# Mutating an antibody Fv against a response regulator receiver protein

A lysine ringed by acidic antibody side chains marked the binding site on the target, a response regulator receiver protein from the Terrabacteria group. All structures and binding effects described here were predicted by computation, and none was measured.

Target sequence: MLVPNHSPLILVVEDAPDNQVLVEQVFQDSGYQVTCIQDGQAALDWLETNHPNLILLDLSLPEIDGWEVARQLKASDRTAQIPIIAVTAHAMKGDKESAIASGCDDYLTKPLDIDLLEACVKLWLDKQWEEDS

Starting Fv: VH: QVQLQESGAELMKPGASVKLSCKTSGYTFRNYDIEWLKQRPGHGLEWVGEIREVLGIAKYNEKFKGRATFTADTSSNMAYMQLSSLTTEDSAIYYCARDDFRPGELTIYWGQGTSVTVSS VL: DIVMTQSPSSLSVSAGEKVTLSCKSSQSLYSDYPGGNALAWYQQKPGQAPKLLIYGASKRASGVPDRFTGSGSGTDFTLTISSVQAEDLAVYYCQNRYGDPETFGAGTKLELK

Modelled complex:
Amino acid sequence: MLVPNHSPLILVVEDAPDNQVLVEQVFQDSGYQVTCIQDGQAALDWLETNHPNLILLDLSLPEIDGWEVARQLKASDRTAQIPIIAVTAHAMKGDKESAIASGCDDYLTKPLDIDLLEACVKLWLDKQWEEDS
Amino acid sequence: QVQLQESGAELMKPGASVKLSCKTSGYTFRNYDIEWLKQRPGHGLEWVGEIREVLGIAKYNEKFKGRATFTADTSSNMAYMQLSSLTTEDSAIYYCARDDFRPGELTIYWGQGTSVTVSS
Amino acid sequence: DIVMTQSPSSLSVSAGEKVTLSCKSSQSLYSDYPGGNALAWYQQKPGQAPKLLIYGASKRASGVPDRFTGSGSGTDFTLTISSVQAEDLAVYYCQNRYGDPETFGAGTKLELK
């Protein structure tokens, strides 16, 4: 069986097993390839030799590595174009603005709504870039 | 250039409903929220709520819950606010604003405002 | 709702003076994630829509002159205009962008003597 060359690859950075299982099932059922990694440094190491189409980045990790991951990826020409969707445990609008300020492209709140997760990922995978000039 | 054009002034009776529109021109980028704000003479600004129209997610200020409804038509770049059960306290200028989320910056585009007058 | 308290309610100054506007929130606007305060400042001239000056408590919006500086964190925030110009005559609002609902202060009216 041939795997389509254009099947999107999603990197999921999440340390909670229940969330990993949920997200993995949702994305596989949608036809996406998924790699789950538990911490920010491991994600950065993986990104040295791999190029996902989208990153789902849990900012509720116990350290600040999630924010630093976003900043580093957006500072590097090689990875700056990869969409980053932040996942946060905090539902306040201010948490959204903090995620965007760190370089994330969008955000979702926990607990993850499956329909919103699918819609948000599809939006960013299908996104047309705004013309700069 | 991005521009927001709001619908024209409305003169309404108490108890009626009004539907205001907000048209964006200038580009089609879809990562944005449309916010609606109310400003009464002699009072400050009030947030009515917002819609992330591509996802269909709306949030409303509790003061307007059940009376305000946000909708959108992304194919025409139109956003709408319907406000029902009008009272004289709903007399105000209503703004739409478009919050564009780009990494590392916030840009807000404003409509010119729509005056709604509710009088018995 | 988070209550935003602005002071003074009005201020009359001479061109070239330094002015400081205060905004206090009833709850912290600081996010635990990457050190942001979800506080914005707006300028509104008569007959016009508000214009964003400052977001994230201290980040200047595009096209806003350097004389506008936002500072503060948590519950106490300040907008400073280092040398007031005639075109700065307006009402200034602070906004909580942290909570649901977003809320605004009552505004500070800046007048030129």
């Amino acid at each position: 069986m041939l795997v389509p060359n254009h099947s999107p690859l999603i990197l999921v950075v999440e340390d909670a097993p229940d969330n990993q299982v949920l997200v993995e099932q949702v994305f596989q059922d949608s036809g996406y390839q998924v790699t789950c990694i538990q911490d920010g440094q491991a994600a950065l190491d993986w990104l040295e030799t791999n190029h996902p189409n989208l990153i789902l980045l849990d900012l509720s990790l116990p350290e600040i590595d999630g924010w630093e991951v976003a900043r580093q990826l957006k500072a590097s020409d090689r990875t700056a174009q990869i969409p980053i969707i932040a996942v946060t445990a905090h539902a306040m609008k201010g948490d959204k603005e903090s995620a965007i300020a760190s370089g994330c492209d969008d955000y979702l709140t926990k607990p993850l709504d499956i329909d919103l997760l699918e819609a948000c990922v599809k939006l960013w995978l299908d996104k047309q870039w705004e013309e700069d000039s | 250039q991005v521009q927001l054009q709001e619908s024209g002034a409305e003169l309404m009776k108490p108890g009626a409903s009004v539907k205001l529109s907000c048209k964006t021109s200038g580009y089609t980028f879809r990562n944005y929220d449309i916010e609606w704000l109310k400003q009464r003479p002699g009072h400050g600004l009030e947030w009515v709520g917002e819609i992330r129209e591509v996802l269909g997610i709306a949030k409303y200020n509790e003061k307007f819950k059940g009376r305000a409804t946000f909708t959108a038509d992304t194919s025409s770049n139109m956003a709408y606010m319907q406000l029902s059960s009008l009272t004289t306290e709903d007399s105000a200028i209503y703004y739409c604003a478009r919050d564009d989320f780009r990494p590392g910056e916030l840009t807000i585009y404003w409509g010119q405002g729509t005056s709604v007058t509710v009088s018995s | 709702d988070i209550v935003m308290t602005q002071s003074p309610s009005s201020l009359s100054v001479s061109a070239g003076e330094k002015v400081t506007l205060s905004c206090k929130s009833s709850q912290s606007l600081y996010s635990d994630y990457p050190g942001g305060n979800a506080l914005a400042w707006y300028q509104q001239k008569p007959g016009q829509a508000p214009k964003l000056l400052i977001y994230g408590a201290s980040k200047r919006a595009s096209g806003v002159p350097d004389r506008f500086t936002g500072s503060g964190s948590g519950t106490d925030f300040t907008l400073t205009i280092s040398s007031v110009q005639a075109e700065d005559l307006a009402v200034y609002y602070c906004q909580n962008r942290y909570g649901d609902p977003e809320t605004f202060g009552a505004g500070t009216k800046l007048e030129l003597k």

Antibody residues carry HC (heavy chain) or LC (light chain) and are numbered sequentially along each chain. Residues without a prefix belong to the target.

That lysine, Lys93, initially formed salt bridges with HC Glu35, HC Glu50 and LC Glu102. The heavy chain also paired with Lys96 and Asp106 and covered a hydrophobic helix face at Leu116, Ala119 and Leu123. The light chain reached from Gly94 and Glu97 across to Trp67. Each trial mutated the incumbent, the best design so far, and was compared with it.

## Trial 1: LC D32E + LC K59R + LC R97S

LC Arg97 lay near Lys93, formed a salt bridge with Glu97 and shared a backbone hydrogen bond with Gly94. LC Asp32 and LC Lys59 had no lasting contacts. The variant was predicted to bind much more weakly and could not be placed reliably on the target. Losing the charge pair with Glu97 was a plausible cause, although that mutation was not tested alone.

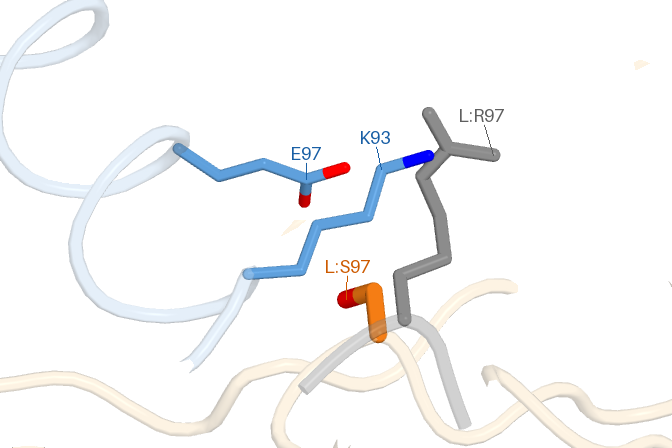
LC R97S near target Lys93 and Glu97, overlaid on the earlier pose, with the old side chain gray, the new one orange and target residues blue. Throughout, dashed lines are the polar contacts of just the one model drawn; only those that persist from model to model count as bonds in the text.

## Trial 2: HC R30G + LC S31N + LC P34G

LC Ser31 hydrogen-bonded to Asp95, LC Pro34 rested against Trp67 and Ser98, and HC Arg30 made no persistent contact. Computed binding went up, and this design became the incumbent. LC Asn31 kept the Asp95 bond and also reached the Gly94 backbone, while the LC Gly34 backbone bonded to Ser98. A longer amide side chain and a more flexible loop may have fitted this polar stretch better.

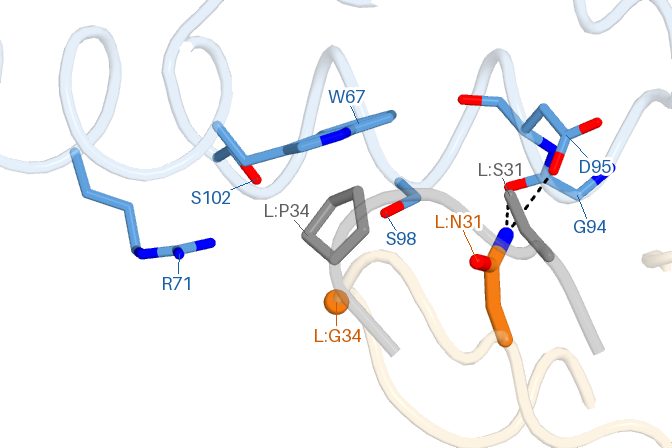
LC S31N + LC P34G beside target Trp67, Gly94, Asp95 and Ser98.

## Trial 3: HC F29Y + HC D33E + LC R97H

HC Phe29 touched Leu123, HC Asp33 paired with Lys96, and LC Arg97 paired with Glu97. The modelled interaction got far weaker, with no dependable binding geometry. Histidine is shorter than arginine and mostly neutral, so it probably could not sustain the Glu97 salt bridge, though the heavy-chain mutations may have contributed.

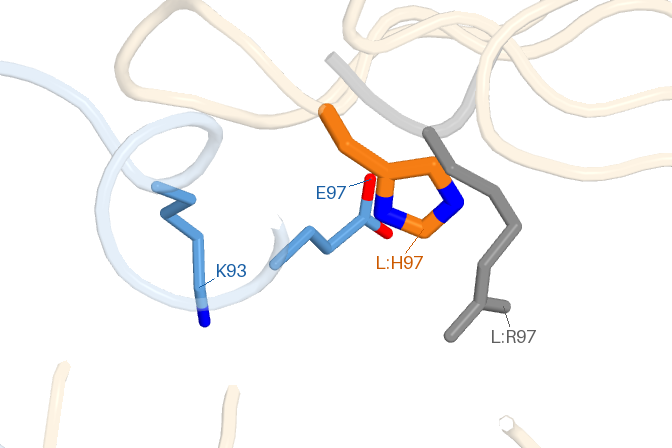
LC R97H with target Lys93 and Glu97.

## Trial 4: HC F101Y + LC Y33P + LC E102L

HC Phe101 lay against Glu97 and Ile100, LC Tyr33 against Trp67 and His90, and LC Glu102 formed a salt bridge with Lys93. The result was a better predicted binder, and all three mutations were carried forward.

HC Tyr101 retained the ring's packing, extended it to Lys96, and hydrogen-bonded to Lys93 and Glu97. LC Pro33 still met Trp67. LC Leu102 touched Lys93 without a charge pair, while HC Asp33 gained a salt bridge to that lysine. The tyrosine hydroxyl plausibly suited these charged surroundings, but its share of the gain was not isolated.

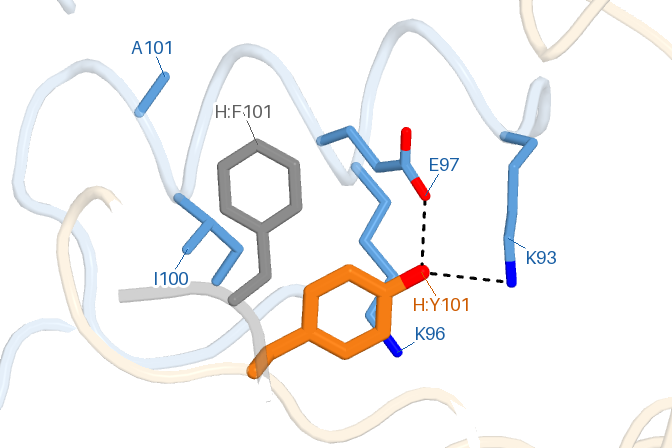
HC F101Y among target Lys93, Lys96, Glu97 and Ile100.

## Trial 5: HC N31H + HC V54W + LC N31Y

HC Asn31 bonded to the Asp105 backbone and touched Asp106 and Trp124. HC Val54 sat on Leu123, and LC Asn31 bonded to Gly94 and Asp95. Computed binding went down sharply. HC His31 bonded to Asp106 and Trp124 instead, HC Trp54 covered Cys120 and Leu123, and LC Tyr31 merely leaned on Ser98. The added bulk apparently did not repay the loss of the asparagines' hydrogen bonds.

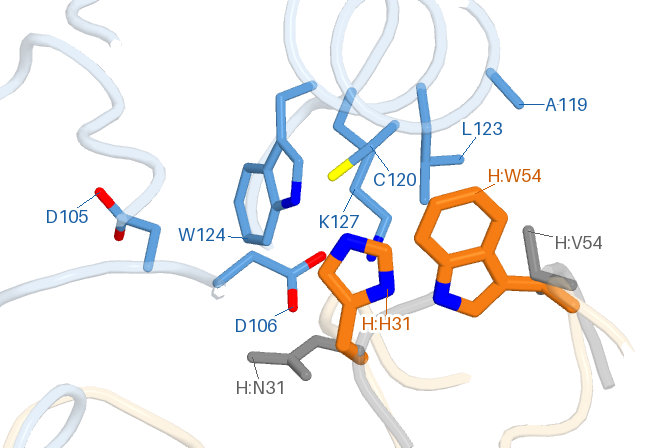
HC N31H + HC V54W near target Asp105, Asp106, Cys120, Leu123 and Trp124.

## Trial 6: HC L55A + HC Y101T + LC N31R

HC Leu55 covered Ala119 and Cys120, HC Tyr101 bonded to Lys93 and Glu97, and LC Asn31 held Gly94 and Asp95. This was a much poorer predicted binder, and the Fv shifted on the target. HC Ala55 now touched Leu116, HC Thr101 kept only Ile100, and LC Arg31 paired with Asp95. Shrinking the heavy-chain side chains likely cost more than the new salt bridge supplied.

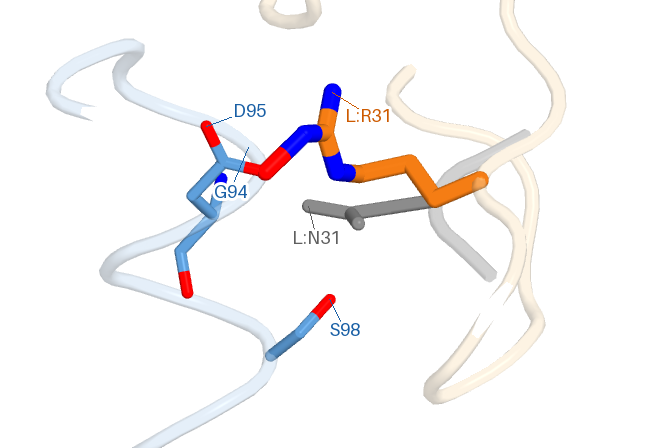
LC N31R beside target Gly94, Asp95 and Ser98.

## Trial 7: HC N31D + LC N31R + LC Y98R

HC Asn31 bonded to the Asp105 backbone and LC Asn31 to Gly94 and Asp95, while LC Tyr98 touched Met92 and shared a backbone bond with Gly94. The modelled interaction got weaker. HC Asp31 lost the Asp105 bond and put a negative charge beside Asp106. LC Arg98 kept its backbone bond but left Met92. Repulsion and lost packing may have outweighed the bonds that LC Arg31 made to Gly94, Asp95 and Ser98.

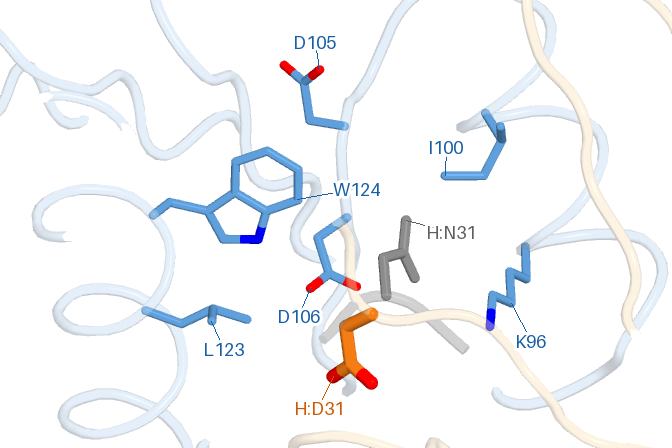
HC N31D near target Asp105, Asp106 and Leu123.

## Trial 8: HC G104T + LC P33M

HC Gly104 grazed Ile100 and Ala101, and LC Pro33 rested on Trp67. Computed binding was essentially unchanged, so the incumbent stayed. HC Thr104 only brushed Ile100, while LC Met33 added His90 packing and a backbone bond to Trp67. Those additions may have been offset by giving up proline's rigidity.

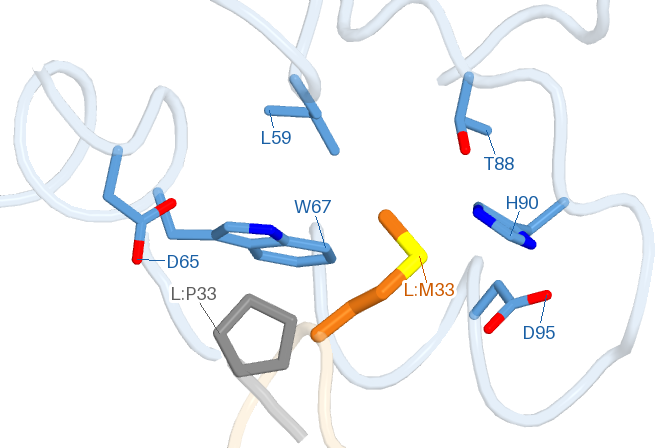
LC P33M with target Trp67 and His90.

## Trial 9: HC G104Q + LC R97K

HC Gly104 lay at the edge of Ile100 and Ala101, and LC Arg97 engaged Glu97 and the Gly94 backbone. The pair of mutations gave a far poorer predicted binder with no trustworthy placement. Lysine preserves the positive charge, so arginine's reach or its broad hydrogen-bonding group may have mattered. An effect of the glutamine could not be excluded.

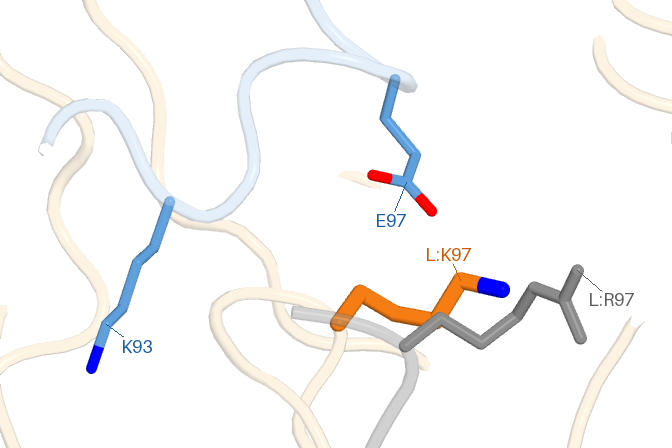
LC R97K near target Lys93 and Glu97.

## Trial 10: HC G104F + LC G36E

HC Gly104 made only glancing contact with Ile100 and Ala101, and LC Gly36 had no regular partner. The variant was predicted to bind more tightly and became the incumbent.

HC Phe104 spread over Lys74, Ala101, Ser102 and Gly103, and its backbone bonded to that of Ile100. LC Glu36 settled against Ser98 and Ala101. Filling unused space around the end of this helix probably outweighed the loss of the salt bridge from HC Glu35 to Lys93, though either mutation could have driven the gain.

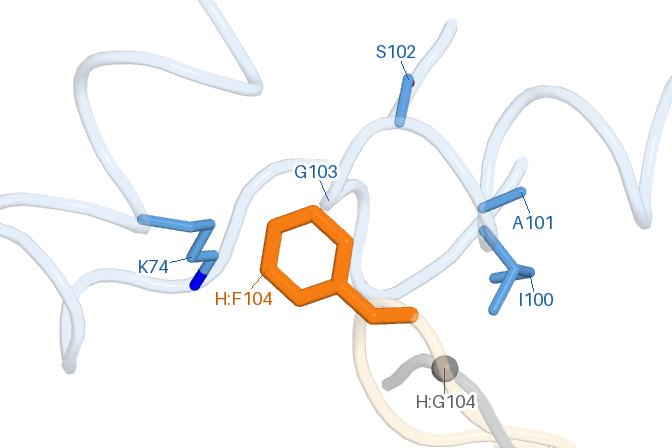
HC G104F beside target Lys74, Ile100, Ala101, Ser102 and Gly103.

## Trial 11: HC G30P + HC E105I + HC I108S

HC Gly30 skimmed Leu123 and Trp124, HC Glu105 scarcely reached Ile100, and HC Ile108 had no stable contact. Computed binding fell steeply, leaving the Fv's position uncertain. Such sparse contacts did not explain the drop, which might have come from a change in the shape of the third heavy-chain loop.

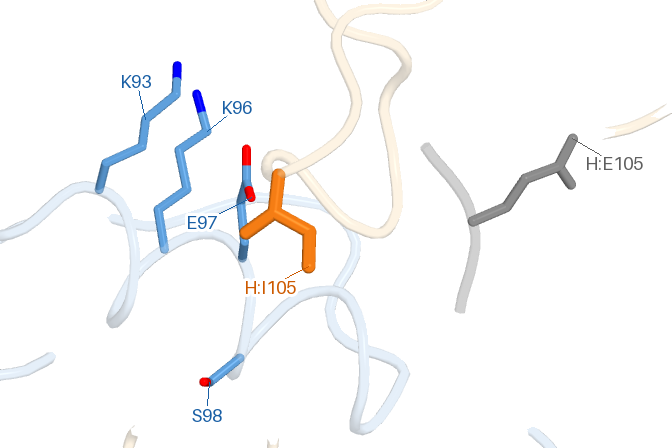
HC E105I overlaid on the earlier pose, with target Lys93, Lys96, Glu97 and Ser98.

## Trial 12: HC D33E + HC L106R

HC Asp33 bridged Lys93 and Lys96, and HC Leu106 lightly touched Glu97. The design was predicted to bind more weakly. HC Glu33 kept the salt bridges, and HC Arg106 paired with Glu97 and touched Ile100 but came close to the positive Lys96. HC Asn31 lost its contacts with Lys96, Asp105 and Asp106, suggesting that the longer side chains disturbed an established polar network.

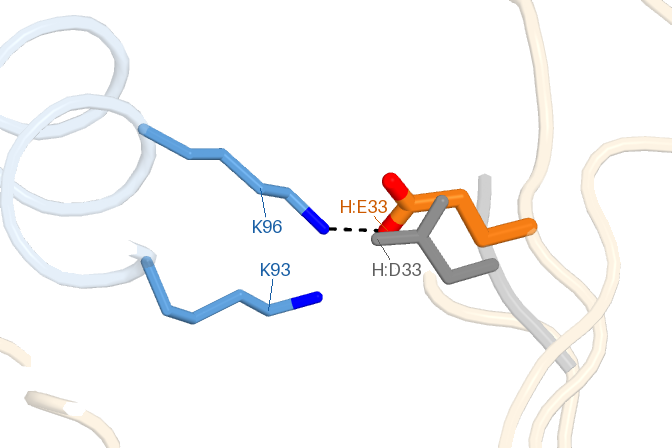
HC D33E with target Lys93 and Lys96.

## Trial 13: HC G30P + LC A38N

HC Gly30 had marginal contact with Leu123 and Trp124, as did LC Ala38 with Gly94. The modelled interaction held about level, and neither mutation was kept. HC Pro30 packed against Leu123, Trp124 and Trp129. LC Asn38 bonded to Ser98, while LC Asn31 traded its own Ser98 bond for the Gly94 backbone, so the bonding was partly just redistributed. Proline's tolerance here pointed to the other mutations as the trouble in trial 11.

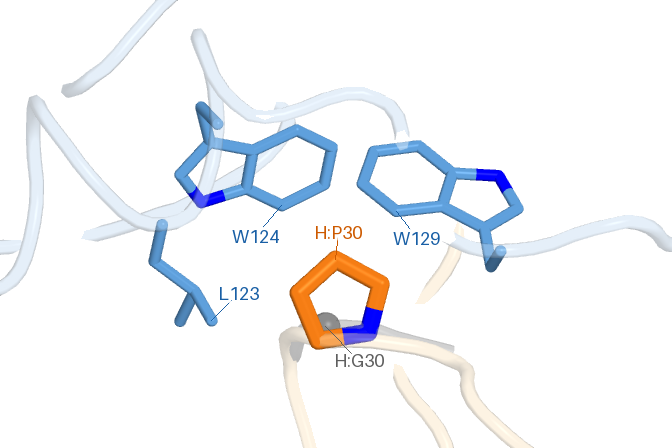
HC G30P beside target Leu123, Trp124 and Trp129.

## Trial 14: HC G30P + HC L106R + LC Y98F

HC Gly30 brushed Leu123 and Trp124, HC Leu106 brushed Glu97, and LC Tyr98 made backbone bonds with Lys93 and Gly94. Computed binding went down. HC Pro30 met Leu123, and LC Phe98 kept the Gly94 bond but only packed against Lys93. HC Arg106 again paired with Glu97 near Lys96, while HC Tyr101 lost its Glu97 bond and HC Asp99 its salt bridge to Lys93. The arginine may have displaced more useful interactions than it made.

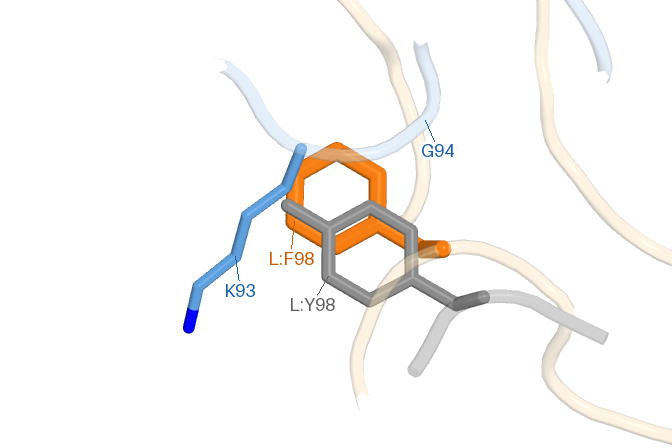
LC Y98F with target Lys93 and Gly94.

## Trial 15: HC D33E + LC A38N

HC Asp33 paired with Lys93 and Lys96, and LC Ala38 just reached Gly94. The variant was predicted to bind about as tightly as the incumbent, which was retained. HC Glu33 preserved the salt bridges, and LC Asn38 lay against Gly94. Either acid seemed adequate for these lysines, making HC L106R the likelier liability in trial 12.

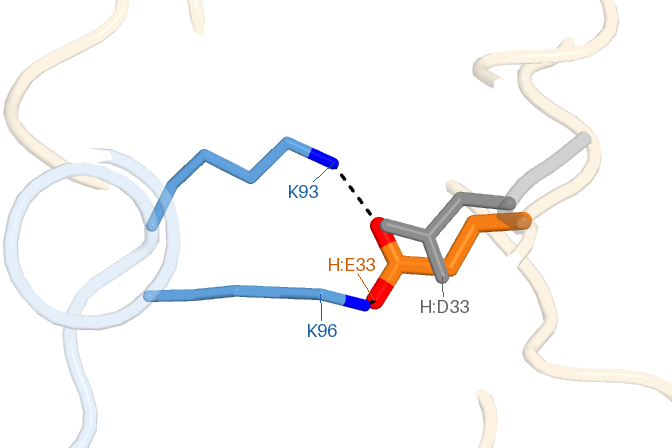
HC D33E beside target Lys93 and Lys96.

## Trial 16: HC G30P + HC D33E + HC L106R

HC Asp33 held Lys93 and Lys96, while HC Gly30 bordered Leu123 and Trp124, and HC Leu106 bordered Glu97. The combination was a poorer predicted binder. HC Pro30 packed against Leu123 and Trp124, and HC Glu33 kept the lysines. HC Arg106 paired with Glu97, but HC Tyr101 lost that residue and HC Asp99 lost its Lys93 bridge. Since the other two mutations had been tolerated elsewhere, the arginine was again the probable cause.

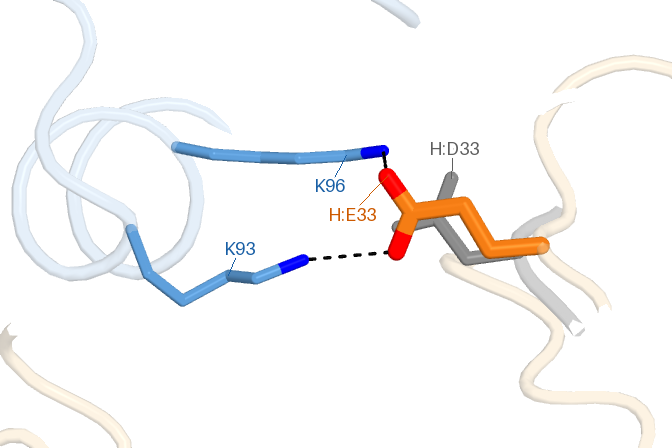
HC D33E near target Lys93 and Lys96.

## Trial 17: HC L55Y + HC E105Y + LC G99K

HC Leu55 sat on Ala119, while HC Glu105 and LC Gly99 made faint contact with Ile100 and Met92, respectively. The modelled interaction got much weaker, and no reliable arrangement emerged. Tyrosine might have crowded the helix face, or replacing HC Glu105 might have unsettled its loop, but the contacts could not distinguish the causes.

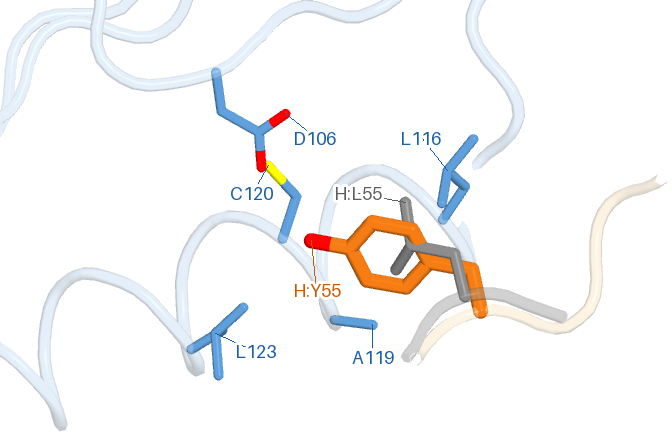
HC L55Y with target Leu116, Ala119, Cys120 and Leu123.

## HC R30G + HC F101Y + HC G104F + LC S31N + LC Y33P + LC P34G + LC G36E + LC E102L

The best design came from trial 10 and included the mutations of trials 2 and 4. It was predicted to bind far more tightly than the starting Fv, with a confidently modelled interface.

Final Fv: VH: QVQLQESGAELMKPGASVKLSCKTSGYTFGNYDIEWLKQRPGHGLEWVGEIREVLGIAKYNEKFKGRATFTADTSSNMAYMQLSSLTTEDSAIYYCARDDYRPFELTIYWGQGTSVTVSS VL: DIVMTQSPSSLSVSAGEKVTLSCKSSQSLYNDPGGENALAWYQQKPGQAPKLLIYGASKRASGVPDRFTGSGSGTDFTLTISSVQAEDLAVYYCQNRYGDPLTFGAGTKLELK

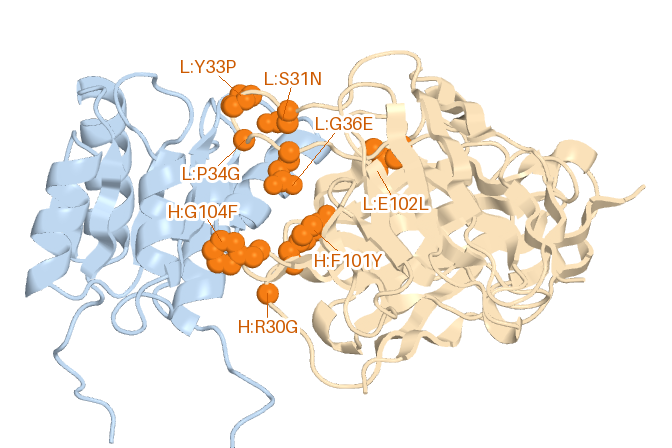
The whole final complex, with the target pale blue, the binder pale orange and side chains that differ from the start as orange spheres.

## What the predictions favored

The predictions favored acids around Lys93 and Lys96, supplied by HC Asp33, HC Glu50 and HC Asp99, with HC Tyr101 linking Lys93 to Glu97 and LC Arg97 pairing with Glu97. Small neutral amides suited HC 31, beside Asp105 and Asp106, and LC 31, beside Asp95. LC Tyr98 held Lys93 and Gly94 through its backbone.

Around this polar core, they favored nonpolar packing: HC Val54, HC Leu55 and HC Ile57 along the helix from Leu116 to Leu123, LC Pro33 on Trp67, and LC Leu102 against Lys93. An aromatic ring at HC 104, together with LC Glu36, covered the surface around Ala101.

They disfavored replacing LC Arg97, even with lysine, putting arginine at HC 106, or placing an acid at HC 31. Designs that enlarged LC Asn31, shrank HC Tyr101, or replaced HC Leu55 or HC Glu105 were also poorer predicted binders. Every mutation was tested alongside others, so these preferences at single positions remained inferences.